The binder covers a patch of the bacterial ribonuclease VapC made of helical faces and the loops beside them, where hydrophobic side chains lie among charged and polar ones. It is a 67-residue minibinder that meets this surface mainly through its second and third helices.

Target sequence: MKIDSPFLLDTNILIYAADSEFEFHFKAKEIRDNATNGKIEAYITPQVLAEFYSTITSSKRVNNPLTPELAKTEVENYLSTPLKMIFIKENTVKRAVELAVRHRLTGAKIFDALLAATMLDNRIYTICTFNDSDFSKFTGIKVINPTAIT

Starting binder sequence: SRFARLFRRFLRRLKAAADAGDPFELVLAVHDGVRDLRRAFPGDEDAEAVAREMFRLWEEEFERIKQ

Predicted complex (target, then binder):
Amino acid sequence: MKIDSPFLLDTNILIYAADSEFEFHFKAKEIRDNATNGKIEAYITPQVLAEFYSTITSSKRVNNPLTPELAKTEVENYLSTPLKMIFIKENTVKRAVELAVRHRLTGAKIFDALLAATMLDNRIYTICTFNDSDFSKFTGIKVINPTAIT
Amino acid sequence: SRFARLFRRFLRRLKAAADAGDPFELVLAVHDGVRDLRRAFPGDEDAEAVAREMFRLWEEEFERIKQ
């Protein structure tokens, strides 16, 4: 499995890599391991890490949640790798809201638009995610779904 | 026993992760190990004591590879 352009790791890659019982665990783990070994240019955001912590510690969202201590350790593990962090910029929220209006995104879907806008503002144009339909609508964003890579 | 089999599986994974210097695999080893133990022996006080030992061993190996 090879991705040969800079890409952002979406939250669900981190989630599925954190527990062997997820259906896509091994594909997610392979991508996470390749992204963190320094051989490929890969990115995360504060939003991705916060969403990871929120989801993986929630018994309402996952069957076998991590303790807060283990989840903190996973976040710190990501921060200790060659992964590069990209950040929102002064106008990122405005771009995110414009994307949300354009695509009629409401509620929590604003965070998909915020992630897409963050990527565009940092000139990162590829996202690796199992939820390719969430991002395929955003012009200028290429989506790689690990289940489509052989 | 099932206790011994589950604990040995955990130890093998923990040691392999530590030998590889893989902090992500260390977390996965203890997380999966404690989950499997608790499912096999739900509400069991001896299983909870073993789970605490799994976390202690994990912390020891994690500190070693941080250095």
């Amino acid at each position: 499995m090879k991705i040969d352009s800079p890409f952002l790791l979406d939250t669900n890659i981190l989630i599925y890599a954190a527990d062997s019982e997820f259906e896509f665990h091994f594909k997610a783990k392979e991508i996470r391991d390749n992204a963190t070994n320094g051989k490929i240019e890969a990115y995360i955001t504060p939003q991705v890490l916060a969403e990871f912590y929120s989801t993986i510690t929630s018994s309402k969202r996952v069957n076998n949640p991590l303790t807060p201590e283990l989840a903190k350790t996973e976040v710190e593990n990501y921060l200790s790798t060659p992964l590069k962090m990209i950040f929102i910029k002064e106008n990122t929220v405005k771009r995110a809201v414009e994307l949300a209006v354009r695509h009629r995104l409401t509620g929590a879907k604003i965070f998909d638009a915020l992630l897409a806008a963050t990527m565009l503002d940092n000139r990162i144009y590829t996202i690796c995610t199992f939820n390719d339909s969430d991002f395929s609508k955003f012009t200028g964003i290429k989506v790689i779904n690990p289940t489509a890579i052989t | 026993s099932r206790f011994a089999r589950l604990f040995r599986r955990f130890l093998r994974r923990l040691k392999a992760a530590a030998d590889a210097g893989d902090p992500f695999e260390l977390v996965l080893a203890v997380h999966d190990g404690v989950r499997d133990l608790r499912r096999a022996f739900p509400g069991d006080e001896d299983a909870e004591a073993v789970a605490r030992e799994m976390f202690r061993l994990w912390e020891e190996e994690f500190e070693r590879i941080k250095q």

One target helix presents Leu70, Thr73, Glu74, Asn77 and Tyr78, and another His25, Lys29, Arg32 and Thr36. The target's loops add Asp19, Ser20 and Glu21, along with Asn64 and Leu66.

All structures and binding outcomes here are computed predictions, and none has been measured. Each variant is built on the best design so far, called the template, and compared with it. Mutated residues always belong to the binder.

## Variant 1: Lys66Met

Lys66, at the end of helix 3, has no steady contact with the target. The Lys66Met variant is predicted to leave the binder far less able to bind, and the template stays. No reliable bound structure emerges, a result the contacts do not explain.

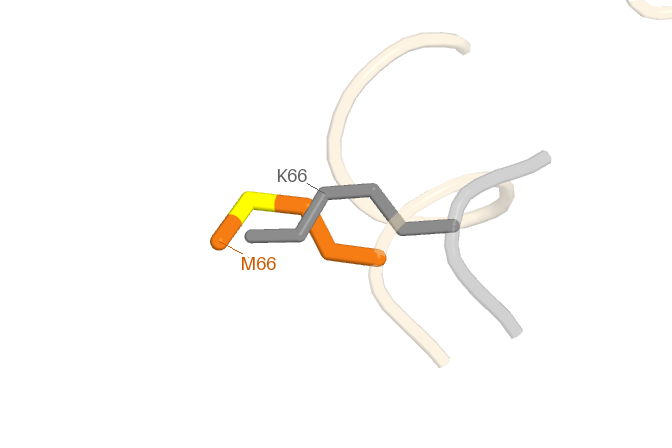
Lys66Met overlaid on the template's pose, with the old side chain gray and the new one orange; target residues, blue in these close-ups, are too distant to appear. Each close-up shows one of several predicted models, with close polar atoms joined by dashes; some don't hold up in repeat predictions, and the text doesn't count them.

## Variant 2: Phe24Val, Val27His, Arg35Val

All three positions lie in helix 2. Phe24 rests against target Arg32, Thr36, Asn77, Tyr78 and Thr81, and Val27 against target Leu70, Thr73 and Glu74, while Arg35 forms salt bridges with target Asp19 and Glu21. This mutant is expected to bind far less avidly than the template and is dropped. It cannot be placed on the target with confidence. Losing a ring and a charge while making a hydrophobic site polar offers several possible causes.

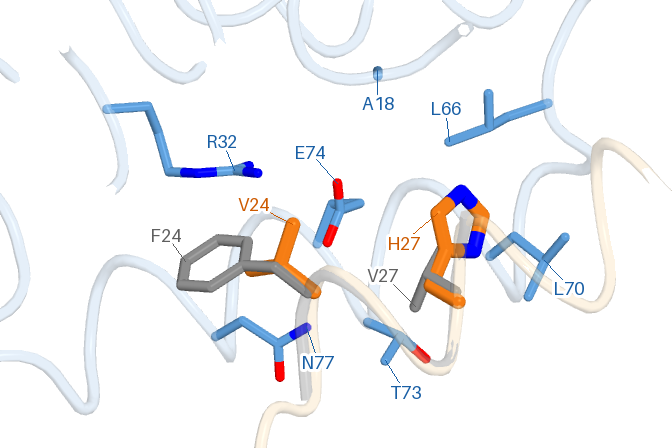
Val27His and Phe24Val overlaid on the template's pose, near target Arg32, Leu70, Thr73, Glu74 and Asn77.

## Variant 3: Phe24Tyr, Leu28Val, Phe55Leu

Besides Phe24, this variant alters Leu28, which lies against target Asp19 and His25, and Phe55 of helix 3, which touches target Leu70. The predicted effect on binding is strongly negative, so the template stands. The binding mode becomes uncertain. The added hydroxyl may be hard to accommodate, or the smaller side chains may leave gaps.

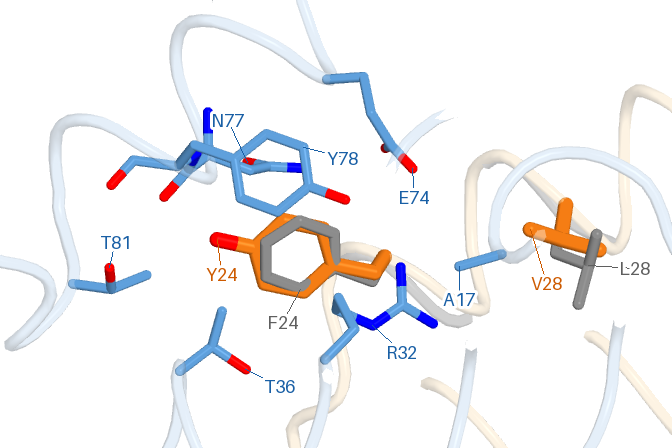
Phe24Tyr and Leu28Val, with target Ala17, Arg32, Thr36, Asn77 and Tyr78.

## Variant 4: Pro23Tyr, Glu25Gln, Val30Ile

In helix 2, Pro23 touches target Asn77 and hydrogen-bonds to it through the backbone, Glu25 pairs with target Lys29, and Val30 meets target Leu70. In the prediction, this variant leaves the binder much less able to bind, and it is set aside. No dependable complex is obtained. Glutamine cannot form the salt bridge, but either bulkier replacement could also be responsible.

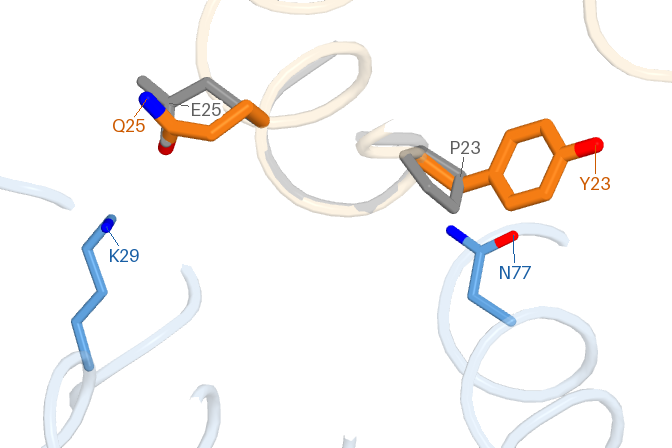
Pro23Tyr and Glu25Gln, with target Lys29 and Asn77.

## Variant 5: Phe62His

Phe62, in helix 3, leans on target Thr73. The Phe62His mutant is expected to bind more avidly and becomes the template. Histidine keeps the same contact. Its smaller, polar ring may better suit the neighborhood of target Thr73 and Asn77, although no new bond appears to account for the gain.

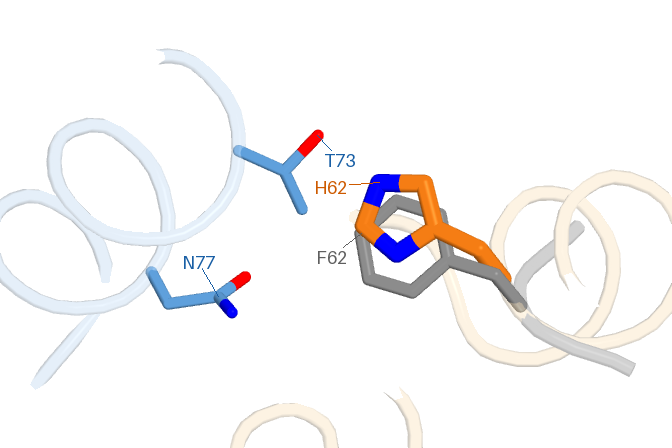
Phe62His, with target Thr73 and Asn77.

## Variant 6: Leu28Phe, Asp32Gly, Phe55Leu

Leu28 contacts target Asp19 and His25, and Phe55 target Leu70. Binder Asp32 hydrogen-bonds to target Ser20 but sits near the like-charged target Asp19. The computed effect of the three mutations on binding is negative, and they are not kept. Phe28 additionally reaches target Ala18 and Ser20, but Gly32 makes no lasting contact and Leu55 only grazes target Leu70. These losses, or glycine's tendency to loosen a helix, may outweigh the broader packing.

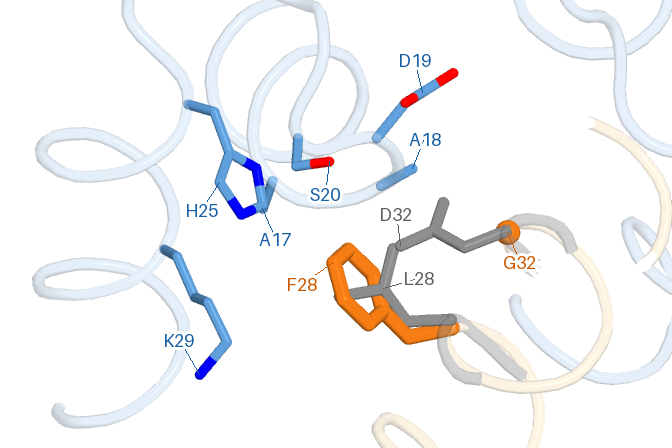
Leu28Phe and Asp32Gly, with target Ala18, Asp19, Ser20 and His25.

## Variant 7: Val30Ile, Phe55Ala, Gln67Lys

Val30 and Phe55 both touch target Leu70, whereas the terminal Gln67 has no steady partner. This variant is predicted to leave the binder far less able to bind, so the template is unchanged. It has no convincing docked arrangement. Removing the Phe55 ring could disturb the packing around that leucine or within the binder, but no mutation is isolated.

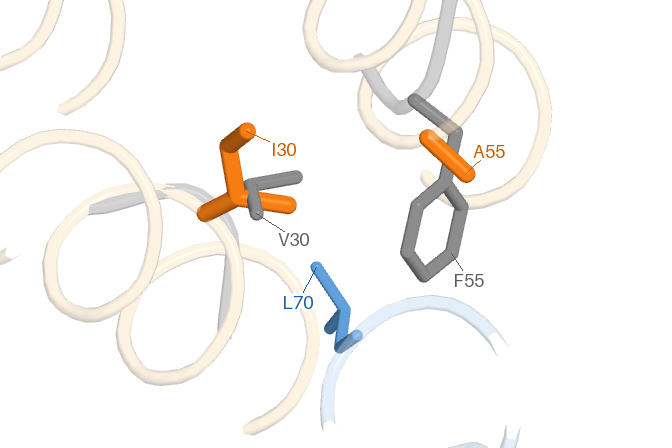
Val30Ile and Phe55Ala, with target Leu70.

## Variant 8: Glu25Asp

Glu25 forms a salt bridge with target Lys29. By prediction, the Glu25Asp mutant should bind more avidly, and it becomes the template, carrying His62 with it. The bridge persists, and the shorter side chain may give up less freedom in forming it. Other shifts do not explain the gain: binder Pro23 loses its hydrogen bond, and binder Asp22 and Asp36 approach the like-charged target Asp33 and Glu21, respectively.

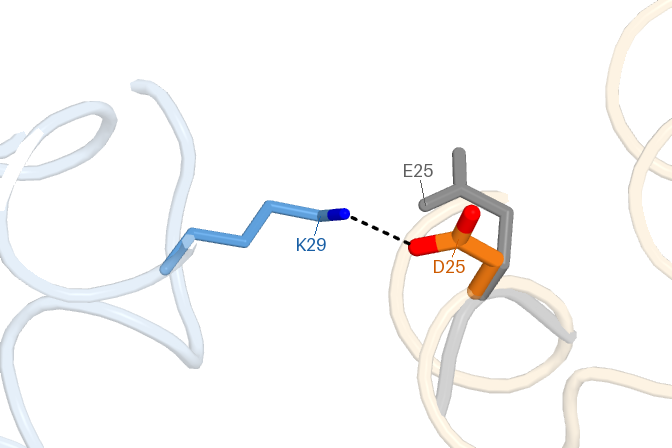
Glu25Asp, with target Lys29.

## Variant 9: Pro23Glu, Phe24Tyr, Arg35Tyr

Pro23 touches target Asn77, Phe24 sits between the target helices, and Arg35 pairs with target Asp19 and Glu21. The predicted effect on binding is strongly negative, and the variant is discarded. Its placement on the target is unresolved. Both ends of the helix 2 contact surface change at once, so the cause cannot be assigned.

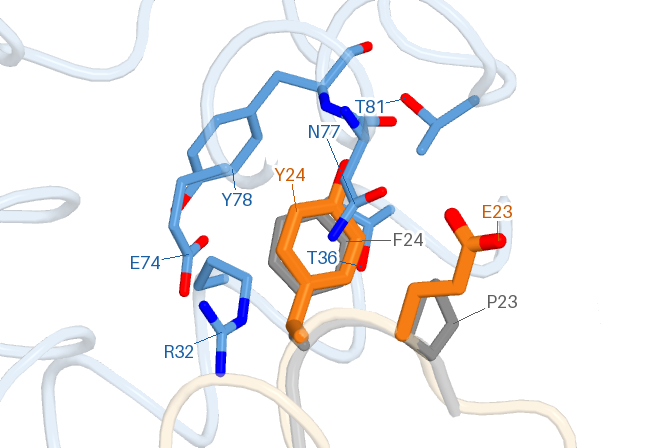
Phe24Tyr and Pro23Glu, with target Arg32, Thr36, Asn77, Tyr78 and Thr81.

## Variant 10: Trp58Phe

Trp58, in helix 3, covers target Leu70 and Thr73. The Trp58Phe variant is predicted to leave the binder about as able to bind as before, and the template is retained. Phe58 touches only the leucine. Meanwhile, binder Pro23 and His62 hydrogen-bond to target Asn77, and binder Phe24 reaches target Glu74, perhaps offsetting the smaller ring.

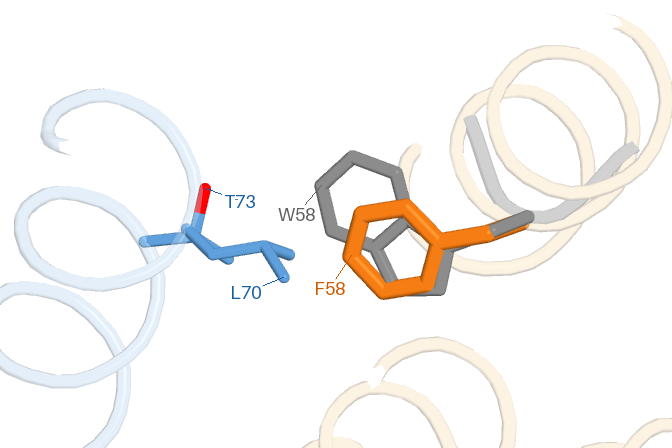
Trp58Phe, with target Leu70 and Thr73.

## Variant 11: Asp25Val

Asp25 holds the salt bridge to target Lys29. The Asp25Val mutant is expected to bind less avidly than the template and is not adopted. Valine scarcely reaches the lysine and has no charge to offer it, which suggests that the ion pair contributes to binding.

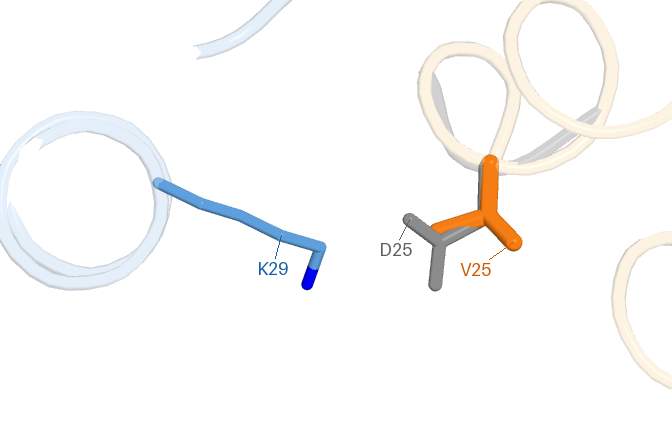
Asp25Val, with target Lys29.

## Variant 12: Phe24Asn, Asp25Ile, Asp32Leu

These mutations replace the ring between the target helices, the partner of target Lys29 and the partner of target Ser20. Their modelled effect on binding is strongly negative, so the template stays. No trustworthy pose is found. Each swap exchanges polar for nonpolar character or the reverse, plausibly mismatching the opposite surface.

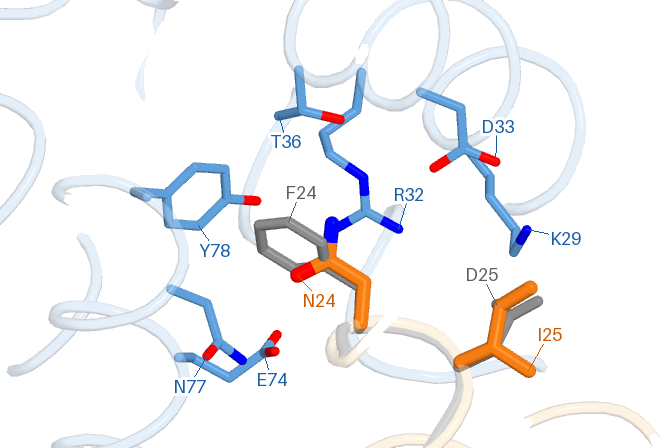
Phe24Asn and Asp25Ile overlaid on the template's pose, near target Lys29, Arg32, Thr36, Asn77 and Tyr78.

## Variant 13: Leu28Glu

Leu28 now lies against target Asp19, His25 and Lys29. The Leu28Glu variant is predicted to leave the binder less able to bind and is dropped. Glutamate gains a hydrogen bond to target His25 and a salt bridge to target Lys29, but the leucine's packing disappears, as does that of binder His31 on target Asp19. The new bonds probably do not repay the lost packing and the cost of stripping water from a charge.

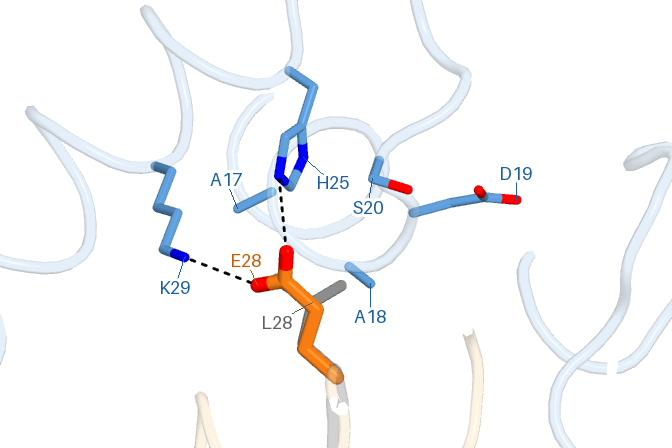
Leu28Glu, with target Asp19, Ser20, His25 and Lys29.

## Variant 14: Phe24Pro, Leu28Ala, Arg39Ala

Phe24 and Leu28 supply packing, while Arg39, further along helix 2, pairs with target Glu21 and hydrogen-bonds to target Asn64. This mutant is expected to bind far less avidly, and the template stands. The prediction settles on no clear complex. All three side chains shrink, which probably strips away too much of the interface.

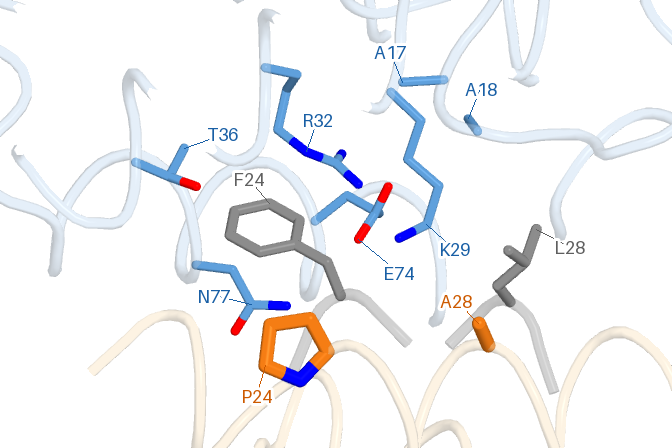
Phe24Pro and Leu28Ala overlaid on the template's pose, near target Ala18, Lys29, Arg32, Thr36 and Asn77.

## Variant 15: Phe24Ile

Phe24 contacts target Arg32, Thr36, Asn77, Tyr78 and Thr81. The predicted effect of Phe24Ile on binding is strongly negative, and phenylalanine stays. Isoleucine keeps most of these neighbors, exchanging target Thr81 for Glu74, and new polar contacts appear, including a bridge from binder Asp25 to target Arg32. Hydrophobicity alone therefore seems insufficient: a flat ring probably fills this site better than a branched chain.

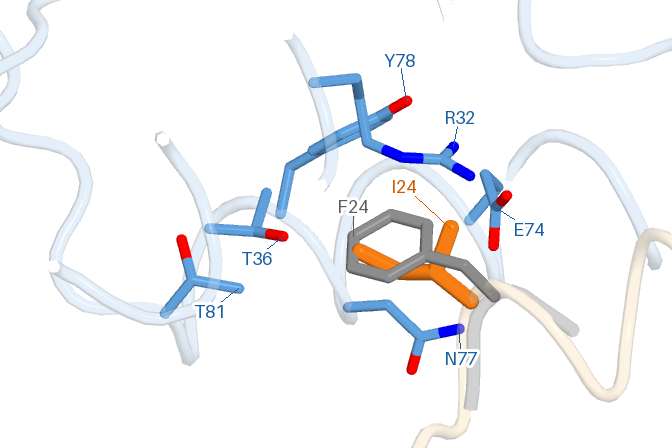
Phe24Ile, with target Arg32, Thr36, Glu74, Asn77, Tyr78 and Thr81.

## Variant 16: Arg35Tyr

Arg35 bridges to target Asp19 and Glu21 and lies along target Glu21 and Asn64. The Arg35Tyr variant is predicted to leave the binder less able to bind and is not carried forward. Tyrosine preserves the packing but loses the salt bridges, and a hydrogen bond gained between binder His31 and target Asn64 does not make up for them. This acidic loop appears to favor a positive partner.

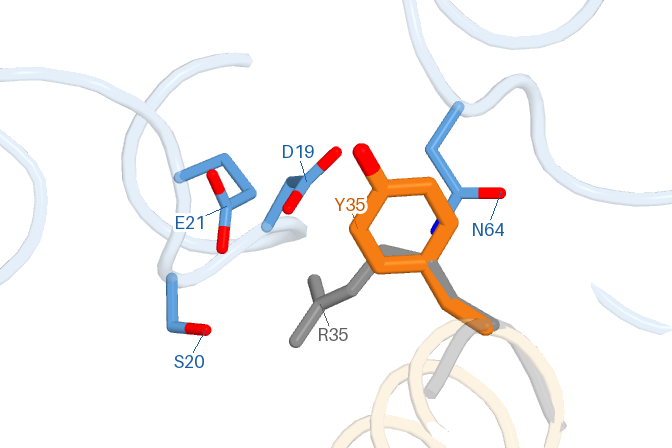
Arg35Tyr, with target Asp19, Ser20, Glu21 and Asn64.

## Variant 17: Leu28Ala

Leu28, against target Asp19, His25 and Lys29, is here shortened on its own. The Leu28Ala mutant is expected to bind less avidly, so leucine is kept. Alanine has no steady target contact, and binder His31 again loses its packing on target Asp19. Together with Leu28Glu, this suggests that nonpolar bulk matters here despite the polar surroundings.

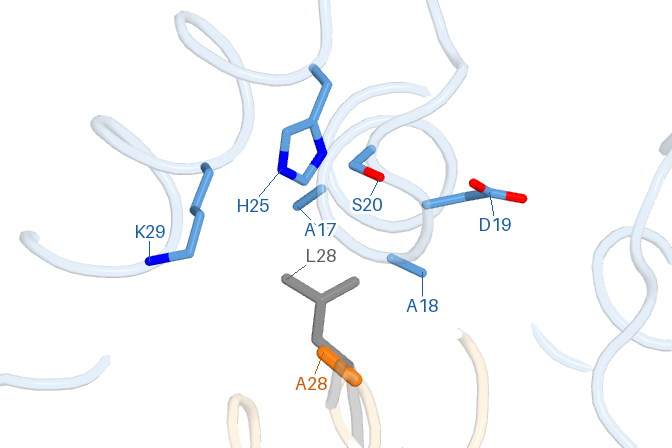
Leu28Ala, with target Asp19, Ser20, His25 and Lys29.

## Variant 18: Ala4Gly, Trp58Phe, Lys66Met

Ala4, in helix 1, and Lys66 have no steady target contacts, while Trp58 covers target Leu70 and Thr73. The predicted effect on binding is positive, and all three mutations enter the template. Phe58 keeps both partners, Met66 brushes target Asn77 and Ser80, and Gly4 stays clear of the target. Binder Pro23 and His62 hydrogen-bond to target Asn77 and binder Phe24 reaches target Glu74, though binder Phe55 leaves target Leu70.

The contacts do not readily explain the gain, since Trp58Phe alone brings the same added contacts and is predicted to be neutral. Lys66Met alone fared very poorly on an earlier template, so its effect seems to depend on context. The credit belongs to the combination.

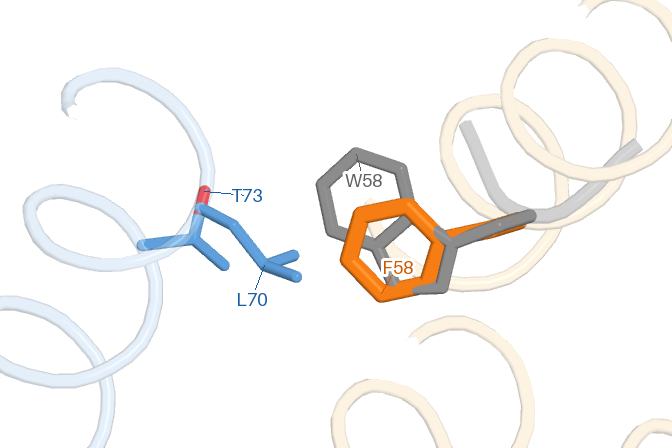
Trp58Phe, with target Leu70 and Thr73.

## Variant 19: His31Arg

His31, in helix 2, hydrogen-bonds to the backbone of target Asn64 and nestles against target Asn64 and Leu66. The His31Arg variant is predicted to leave the binder far less able to bind, and histidine stays. Arginine keeps these contacts and adds a salt bridge to target Asp19 and a hydrogen bond to the backbone of target Ala18. However, binder Phe24, Leu28 and Arg35 lose their packing on target Glu74, Asp19 and Asn64, respectively. The longer side chain may unseat its neighbors.

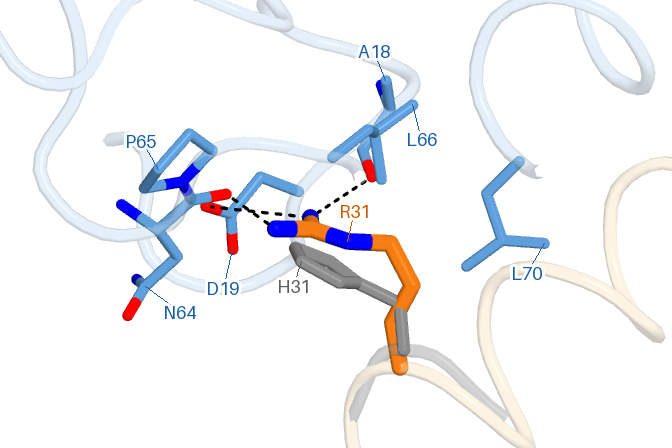
His31Arg, with target Ala18, Asp19, Asn64 and Leu66.

## What the target asks of a binder

The best design is variant 18, which carries Ala4Gly, Glu25Asp, Trp58Phe, Phe62His and Lys66Met. Its interface is modelled with confidence, and it is predicted to bind far better than the starting design.

Final binder sequence: SRFGRLFRRFLRRLKAAADAGDPFDLVLAVHDGVRDLRRAFPGDEDAEAVAREMFRLFEEEHERIMQ

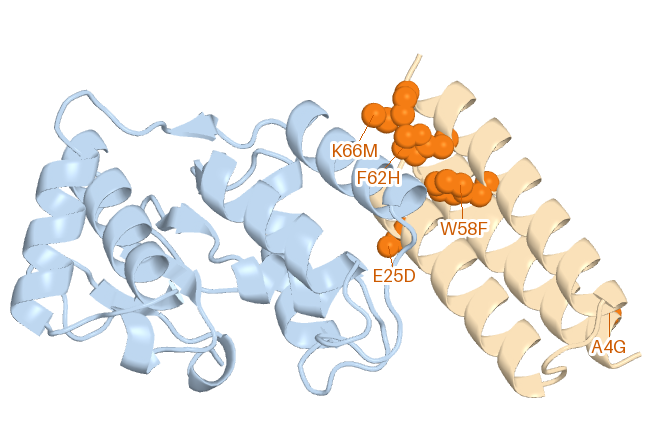
The final complex, with the target pale blue, the binder pale orange and the side chains that differ from the start as orange spheres.

The predictions favor an interface carried by binder helix 2. They call for phenylalanine at position 24, between the target helices, a nonpolar side chain such as leucine at 28, and the compact histidine at 31 against the target's Asn64 loop. Opposite charges complete the fit: an acid at 25, preferably aspartate, for target Lys29, and arginine at 35 for target Asp19 and Glu21.

On helix 3, histidine is favored over phenylalanine at 62, beside target Thr73 and Asn77, and either tryptophan or phenylalanine serves at 58 over target Leu70. Binder Pro23, Val27, Val30, Asp32 and Arg39 also make contacts, but none is mutated alone, so their individual importance remains open.

The predictions disfavor replacing the ring at 24, shrinking or charging 28, putting arginine at 31, and neutralizing 25 or 35. On this surface, a new salt bridge appears to be a poor trade when it disturbs existing packing.